Designing a minibinder against putative internal virion protein A

The target was putative internal virion protein A from unclassified Studiervirinae, possibly a single domain of it.

Target sequence: MVKREFSIVPASIEHLREILTHLSEEDVAECTLSLGEDFRERVIEFHPQIQNMTALVSKSGITFAIGSVQPQNVVWMLTSKYVRNLSKEERRDVFKLMQGHLKSQLAIHGQLYNHVHENTVSHIKFLEAMGAEFGEKDEQGWIPFVLR

Starting binder sequence: MTEKEKVRELFKRQNERVKKTFREHPDDITVLVKVSYSAQKQNIKLYLLAEKVGFTDEEILELMNE

Predicted structure:
């Protein structure tokens, strides 16, 4: 079976619209908790113009993830539901690309922050693998983290 | 005070609030994340206001990072 190739590229509003259309179930749940049911409109309205977004794309042009660092050092990422269809080898390649990109962003910004919800186990495992430090969970299930 | 000067002052107050929190709570991950997230939400509002009064995207990014 031929392995798909991936790269990280500067993102456009079209990448953002694509990812929001095919958003992973975990991200739908987390975004709804954080921003409400109209989160897609809020994300589109306020993100693209000031945040230097990057996207993880396949050679065929399908968007698998998008993210950025906002002032003051707030990191966010959204993933496509199609991430679950990646082969084991493809997951490894994607992970290495994201690891390298994170290292680059940490060199620029120093530290990166956000919250992750306790129910988004895949995001927590990803953050653990990236070396995140976690703080105390709040009463609503949000766990603060720092990447250093 | 002009509209642009008012917006510049709003960014300055926001940035000083964040810097003060980082100085006073350097090892409290929960507090640091809360102030950063609060600043992100406020910066979205300030971006829209700054755009309305005529700041460019480059100028707004500079204001956010001062």
């Amino acid at each position: 079976m031929v392995k798909r190739e991936f790269s990280i590229v500067p993102a456009s509003i079209e990448h953002l619209r694509e990812i929001l259309t095919h958003l992973s179930e975990e991200d739908v749940a987390e975004c709804t908790l954080s921003l409400g049911e109209d989160f897609r409109e809020r994300v589109i309205e306020f993100h693209p113009q000031i945040q230097n977004m990057t996207a993880l794309v396949s050679k065929s042009g399908i968007t698998f993830a998008i993210g950025s660092v906002q002032p003051q050092n707030v990191v966010w990422m959204l993933t496509s539901k199609y991430v679950r269809n990646l082969s084991k080898e493809e997951r490894r390649d994607v992970f290495k690309l994201m690891q390298g990109h994170l290292k680059s962003q940490l060199a620029i910004h120093g530290q990166l922050y956000n919250h992750v919800h306790e129910n988004t186990v895949s995001h927590i495992k990803f953050l653990e693998a990236m070396g995140a430090e976690f703080g105390e969970k709040d009463e609503q299930g949000w766990i603060p983290f720092v990447l250093r | 005070m002009t509209e642009k000067e008012k917006v510049r002052e709003l960014f300055k107050r926001q940035n000083e609030r964040v810097k003060k929190t980082f100085r006073e709570h350097p090892d409290d991950i929960t507090v640091l994340v809360k102030v950063s997230y609060s600043a992100q939400k406020q910066n979205i509002k300030l971006y829209l206001l700054a755009e309305k009064v005529g700041f460019t995207d480059e100028e707004i990014l500079e204001l956010m990072n001062e």

Every structure, and every gain, loss or lack of change described here, was computed rather than measured.

Round 1. The binder's valine 33 was mutated to isoleucine and serine 36 to leucine, both in helix 2, and asparagine 65 to tyrosine in helix 3. The starting design had no reliable placement on the target, so their contacts were unknown. The mutations were expected to reduce affinity, and the start remained the incumbent, the best design so far. The variant could not be placed either, leaving the loss unexplained.

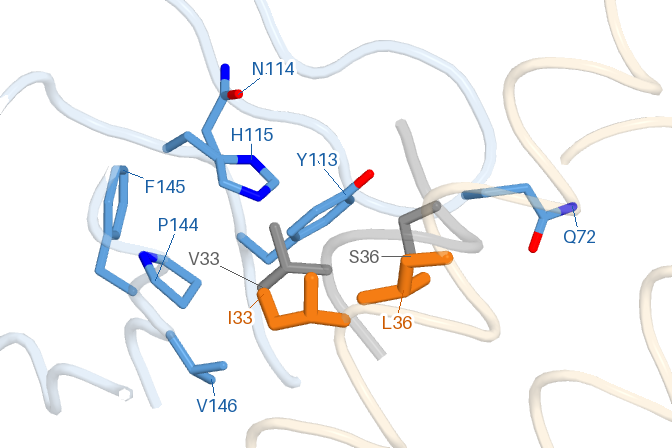
Valine 33 to isoleucine and serine 36 to leucine near target Gln72, Tyr113 and Pro144, with old side chains gray, new ones orange and target residues blue. Throughout, dashed lines are the polar contacts of just the one model drawn; a bond that most other predictions lack is treated as absent in the text.

Round 2. Asparagine 15 in helix 1 was changed to tyrosine, and valine 33 to lysine, again with no known contacts. Predicted affinity fell, and both were discarded. The binding arrangement was still uncertain, so neither the added ring nor the added charge could be blamed.

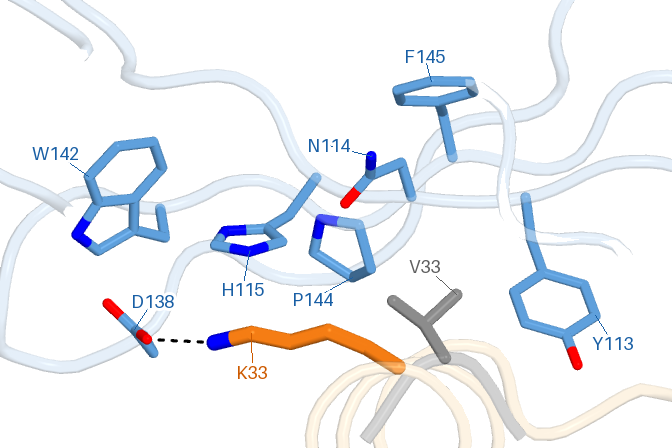
Valine 33 to lysine, with target Tyr113, His115, Asp138 and Pro144.

Round 3. The mutations were asparagine 15 to arginine and phenylalanine 22 to methionine in helix 1, and tyrosine 47 to histidine in helix 2. None had established partners. Affinity was expected to stay about the same, and the incumbent stood. No dependable interface emerged.

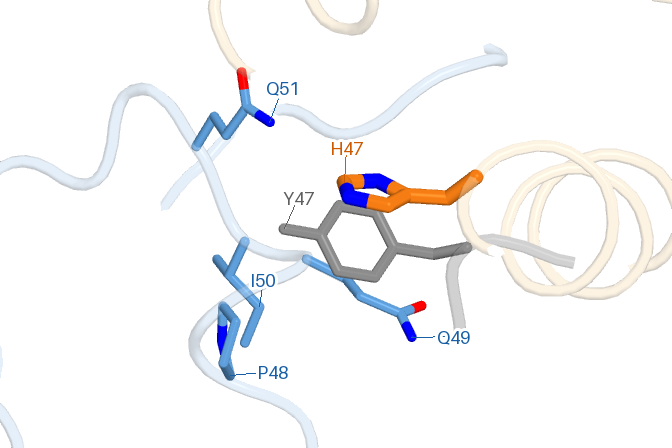
Tyrosine 47 to histidine, with target Pro48, Gln49 and Gln51.

Round 4. Aspartate 28, in a loop, went to serine, leucine 32 to histidine, isoleucine 44 to methionine and leucine 61 to tyrosine, all from the unplaced starting design. The modelled interface improved, and this variant became the incumbent. In helix 2, His32 lay against target Tyr113 and hydrogen-bonded to it, while Met44 met target Phe46. In helix 3, Tyr61 rested on target Gln51 and hydrogen-bonded to Asn52. Ser28 had no lasting partner. Rings with polar groups may have helped fix an orientation, though no mutation was tested alone.

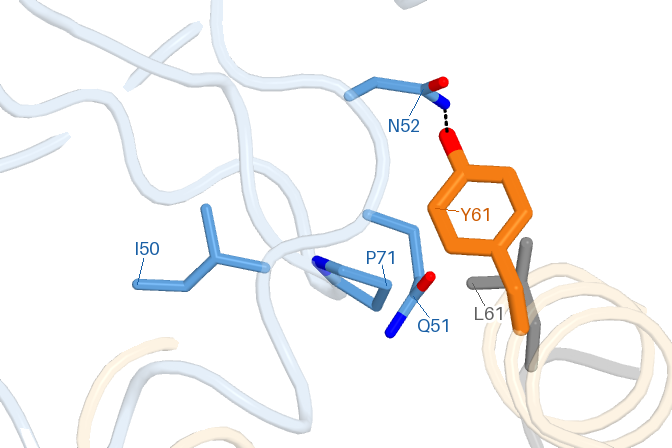
Leucine 61 to tyrosine, with target Gln51, Asn52 and Pro71.

Round 5. Asparagine 15 became tyrosine, histidine 32 glutamine, glutamine 40 serine and tyrosine 61 isoleucine. Binder Asn15, His32, Gln40 and Tyr61 had hydrogen-bonded to target Gln72, Tyr113, Gln70 and Asn52, respectively, and Gln40 had also touched target Val74. The set was expected to reduce affinity and was dropped. The binder lost its defined placement, plausibly because so many polar anchors were disturbed together.

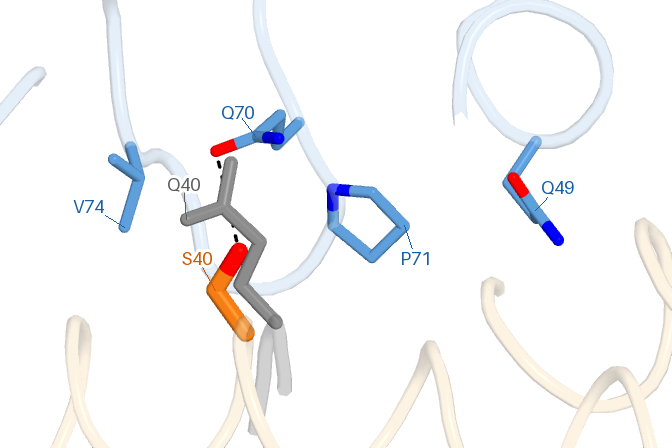
Glutamine 40 to serine, with target Gln70, Pro71 and Val74.

Round 6. Phenylalanine 22, which leaned on target Tyr113, was mutated to histidine, and glutamine 40, beside target Gln70 and Val74, to phenylalanine. The modelled interface improved greatly, and both were carried forward. His22 kept the Tyr113 contact, and Phe40 covered Gln70 and Val74 without the former hydrogen bond. Helix 2 also gained contacts with target Phe134, His115 and Tyr113, although the binder's hydrogen bonds to the Gln72 backbone disappeared. A broad nonpolar ring may have suited the surface around Val74, but the credit belonged to the pair.

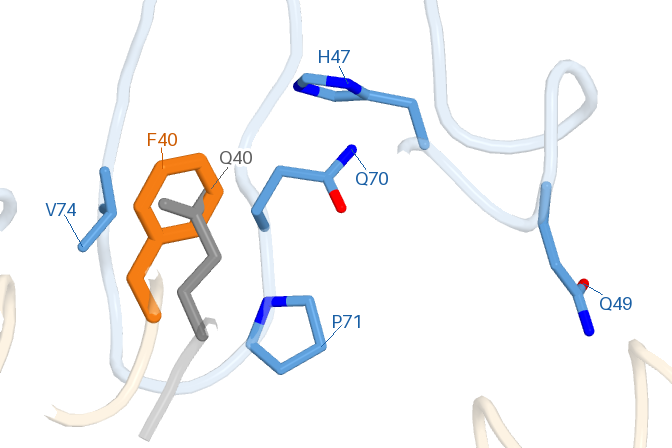
Glutamine 40 to phenylalanine, with target Gln70, Pro71 and Val74.

Round 7. Asparagine 15 was replaced by glutamine, tyrosine 37 by asparagine and aspartate 57 by leucine. Asn15 had hydrogen-bonded to target Gln72, and Asp57 had grazed target Pro48. Tyr37 had lain across target Asn114 and His115 and hydrogen-bonded to Ser34. A large drop in affinity was predicted, so the incumbent stayed. All the new side chains made only faint contact, and the hydrogen bonds from positions 15 and 37 were gone. Asn37 was probably too short to replace the ring, though its share of the loss was unknown.

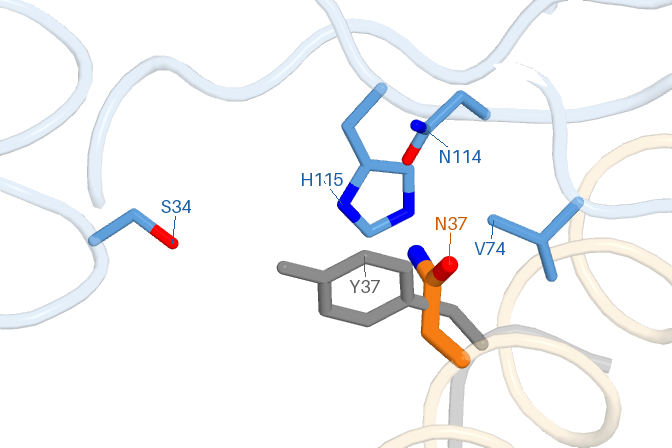
Tyrosine 37 to asparagine, with target Ser34, Val74, Asn114 and His115.

Round 8. The only mutation was valine 18 to glycine, at a helix 1 position resting against target Gln72. The modelled interface deteriorated sharply, and valine was retained. Gly18 hardly reached Gln72, binder Asn15 lost its hydrogen bond to that residue, and helix 2 lost contacts with target Phe134 and His115 while gaining others. Glycine removes packing surface and tends to destabilize helices, and either effect could have unsettled the binder.

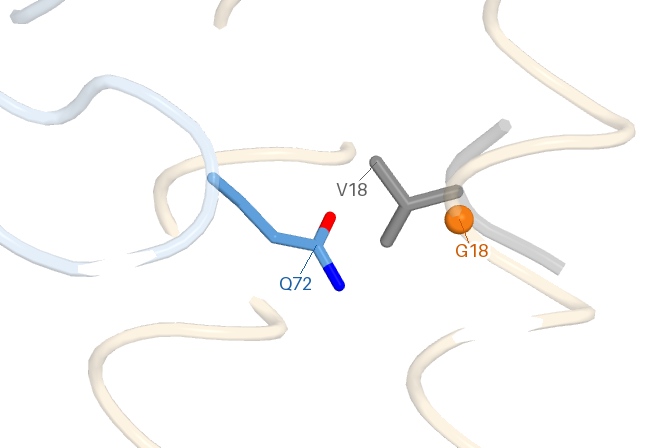
Valine 18 to glycine, with target Gln72.

Round 9. In helix 2, threonine 30 was changed to aspartate and serine 36 to asparagine. Thr30 had brushed target Gly135, Glu136 and Pro144, and Ser36 had sat against target Tyr113. Predicted affinity was essentially unchanged, and the pair was not adopted. Asp30 hydrogen-bonded to the target backbone at Glu136, and Asn36 did so at Gln72. Binder Ile29 and Val33, however, lost touch with target Phe134 and Asn114, which may have offset the new bonds.

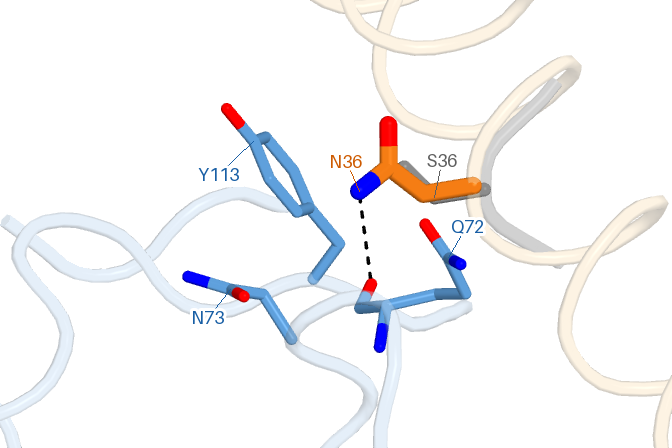
Serine 36 to asparagine, with target Gln72, Asn73 and Tyr113.

Round 10. Leucine 48, in contact with target Phe46, went to valine, and aspartate 57, just reaching target Pro48, went to tyrosine. The modelled interface was neither better nor worse, and the incumbent remained. Tyr57 settled against target Gln49 and Gln51, but the shorter Val48 left Phe46, and binder His32 lost its hydrogen bond to target Tyr113. The changes may have cancelled, or each mattered little.

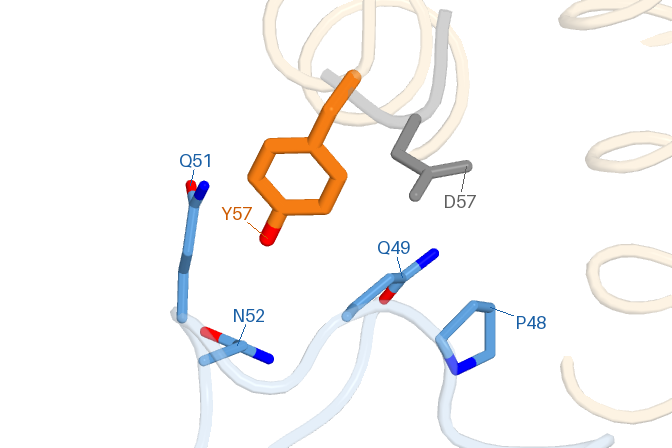
Aspartate 57 to tyrosine, with target Pro48, Gln49 and Gln51.

Round 11. Asparagine 15, hydrogen-bonded to target Gln72, became serine, and phenylalanine 40, over target Gln70 and Val74, became leucine. These were expected to reduce affinity and were rejected. Both new residues kept the same partners, but binder Val33 slipped from target His115 and binder Ser36 from target Tyr113. The smaller side chains perhaps seated the helices differently.

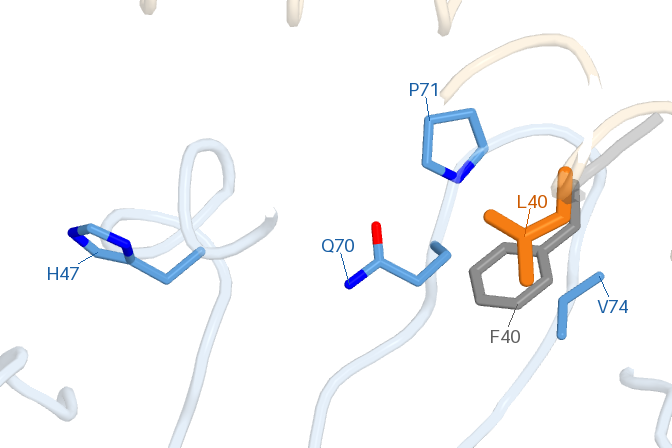
Phenylalanine 40 to leucine, with target Gln70, Pro71 and Val74.

Round 12. Histidine 32 was mutated to tryptophan, tyrosine 37 to phenylalanine and asparagine 65 to glutamine. His32 and Tyr37 had combined ring contacts with hydrogen bonds to target Tyr113 and Ser34, respectively, and Asn65 had touched target Pro71. The modelled interface deteriorated greatly, and none was kept. The replacements still touched the target, but both hydrogen bonds vanished. Binder His22 also left target Tyr113, and binder Ile29 left target Phe134 and Gly135. Bulky tryptophan may have displaced its neighbors, while phenylalanine lacked the hydroxyl that had reached Ser34.

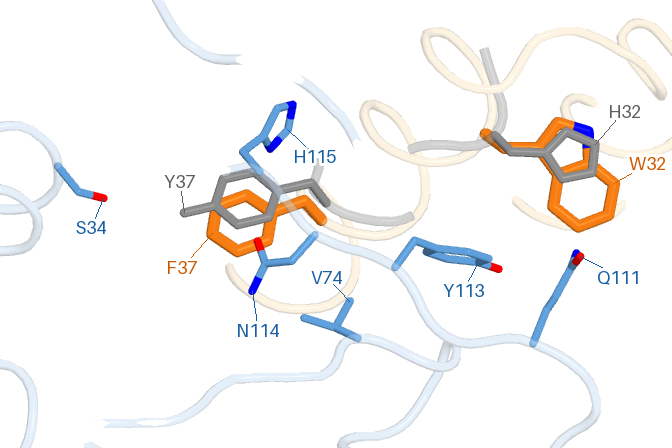
Tyrosine 37 to phenylalanine and histidine 32 to tryptophan, with target Ser34, Tyr113, Asn114 and His115.

Round 13. Serine 36, lying against target Tyr113, was changed to asparagine, this time alone. The mutation was expected to enhance affinity and entered the incumbent. Asn36 kept that contact and hydrogen-bonded to the target's Gln72 backbone, although binder His32 lost its bond to Tyr113. The longer amide side chain probably bridged the two target sites better. By comparison, round 9 suggested that Asp30 had masked this benefit.

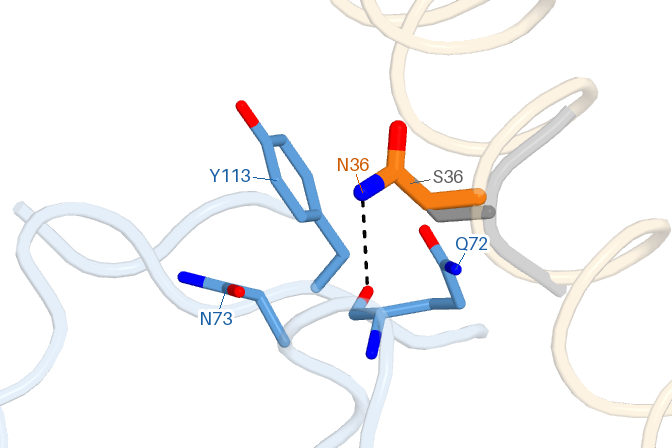
Serine 36 to asparagine, with target Gln72, Asn73 and Tyr113.

Round 14. Asparagine 15 went to serine and valine 33 to isoleucine. Asn15 had hydrogen-bonded to target Gln72, while Val33 had nestled among target Tyr113, Asn114, His115 and Pro144. Computed affinity fell steeply, and the incumbent held. The variant could no longer be placed reliably. Since Ser15 had allowed a defined interface in round 11, crowding by isoleucine was a plausible, unproven cause.

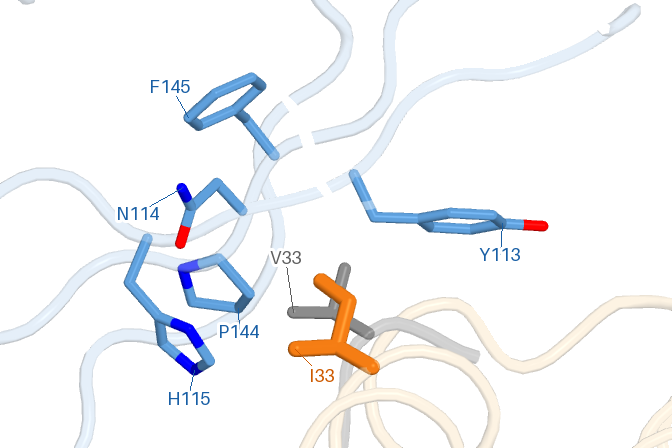
Valine 33 to isoleucine, with target Tyr113, Asn114, His115 and Pro144.

Round 15. Valine 35, which had no consistent target partner, was changed to alanine, and tyrosine 61, now against target Pro71, to leucine. No appreciable change in affinity was expected, and neither was carried forward. Ala35 stayed out of the interface, and Leu61 met target Gln51. Position 61 apparently did not need a ring in this setting.

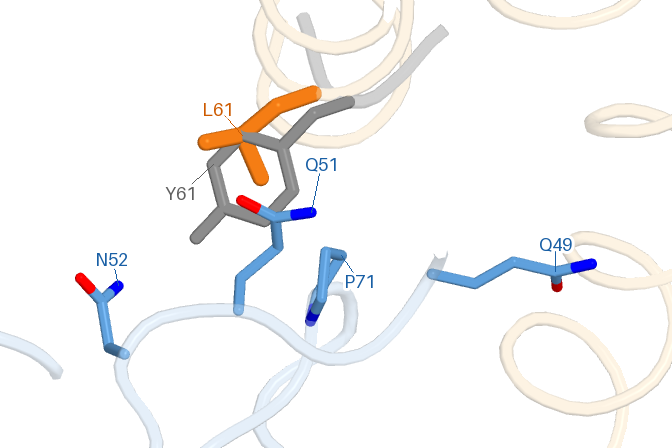
Tyrosine 61 to leucine, with target Gln51, Asn52 and Pro71.

Round 16. Arginine 23 was mutated to alanine, isoleucine 29 to valine and valine 33 to alanine. Arg23 had been clear of the interface. Ile29 had contacted target Glu133, Phe134, Gly135, Phe145 and Val146, and Val33 had filled the site between target Tyr113, Asn114, His115 and Pro144. The modelled interface improved, and the set became the incumbent. Ala23 remained uninvolved, Val29 kept the same partners, and Ala33 touched only Tyr113 and Pro144. Binder His32 regained its hydrogen bond to target Tyr113. Smaller side chains may have let helix 2 sit more comfortably, consistent with the losses that accompanied isoleucine or lysine at 33, though that position was never changed alone.

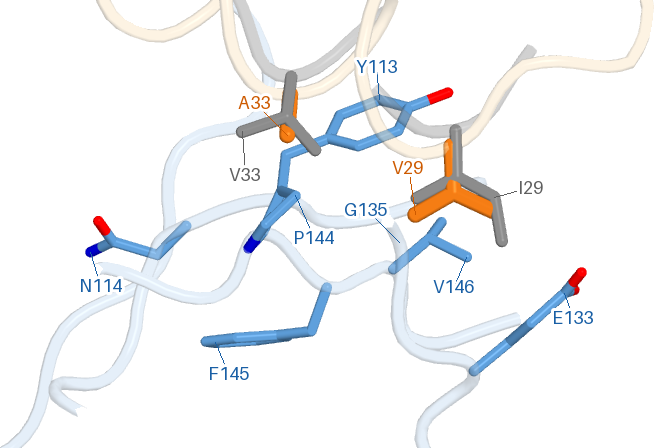
Isoleucine 29 to valine and valine 33 to alanine, with target Tyr113, Gly135, Pro144 and Val146.

Round 17. Leucine 48, by now without a regular target contact, was replaced by proline. Predicted affinity held level, and leucine stayed. Pro48 made no lasting contact either. Proline usually disrupts helices, so its position near the end of helix 2 may explain the tolerance.

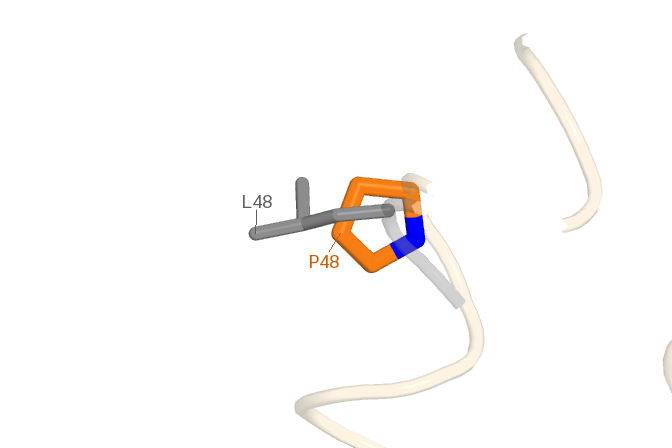
Leucine 48 to proline, with no target residue close enough to draw.

Round 18. In helix 1, arginine 13 became glutamine and glutamine 14 became asparagine. Arg13 had no persistent partner, and Gln14 only skimmed target Gln72. The pair was expected to enhance affinity and was adopted. Gln13 stayed off the target, Asn14 still only skimmed Gln72, and the backbone of binder Met64 lost a hydrogen bond to that residue. The contacts did not explain the gain.

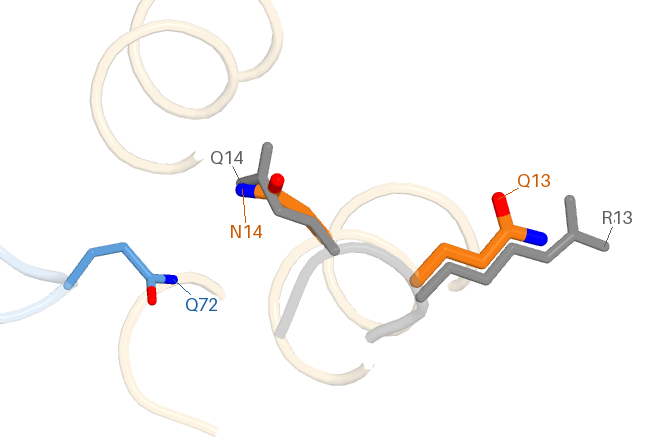
Glutamine 14 to asparagine and arginine 13 to glutamine, with target Gln72.

The round 18 design was the best overall, with a confidently modelled interface and a predicted affinity far above that of the start. It combined the mutations of rounds 4, 6, 13, 16 and 18.

Final binder sequence: MTEKEKVRELFKQNNERVKKTHAEHPDSVTVHAKVNYSAFKQNMKLYLLAEKVGFTDEEIYELMNE

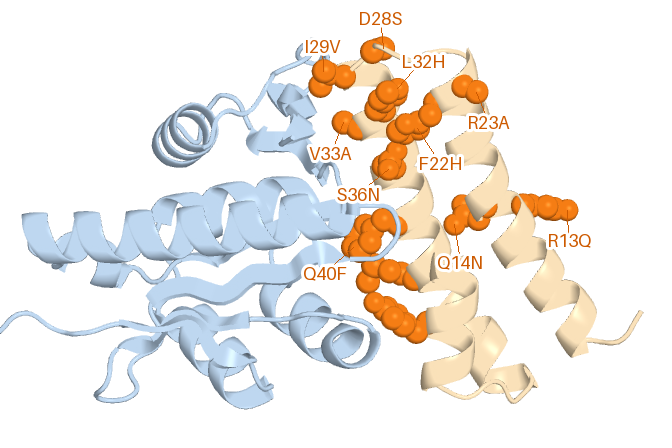
The final complex, with the target pale blue, the binder pale orange and side chains that differ from the start as orange spheres.

The predictions favored an interface carried mainly by helix 2. Binder His22, His32, Ala33 and Asn36 surrounded target Tyr113, with His32 supplying a hydrogen bond and Asn36 bridging to the target's Gln72 backbone. Compact side chains were favored toward the target's Pro144 strand: valine at 29, alanine at 33, and threonine at 30, which hydrogen-bonded to the target's Glu136 backbone. Farther along, the models favored larger residues, with binder Tyr37 against target His115, Phe40 over target Gln70 and Val74, and Met44 against target Phe46. Helix 1 contributed through Asn15, hydrogen-bonded to target Gln72, and needed more than glycine at 18. Helix 3 met target Pro71 through Tyr61, Met64 and Asn65.

The clearest thing to avoid was glycine at binder position 18. With less certainty, because they came in combinations, the predictions also disfavored enlarging 32 or 33, shrinking 40, and replacing Asn15 or Tyr37. Binder positions 35, 48, 57 and 61 appeared more forgiving.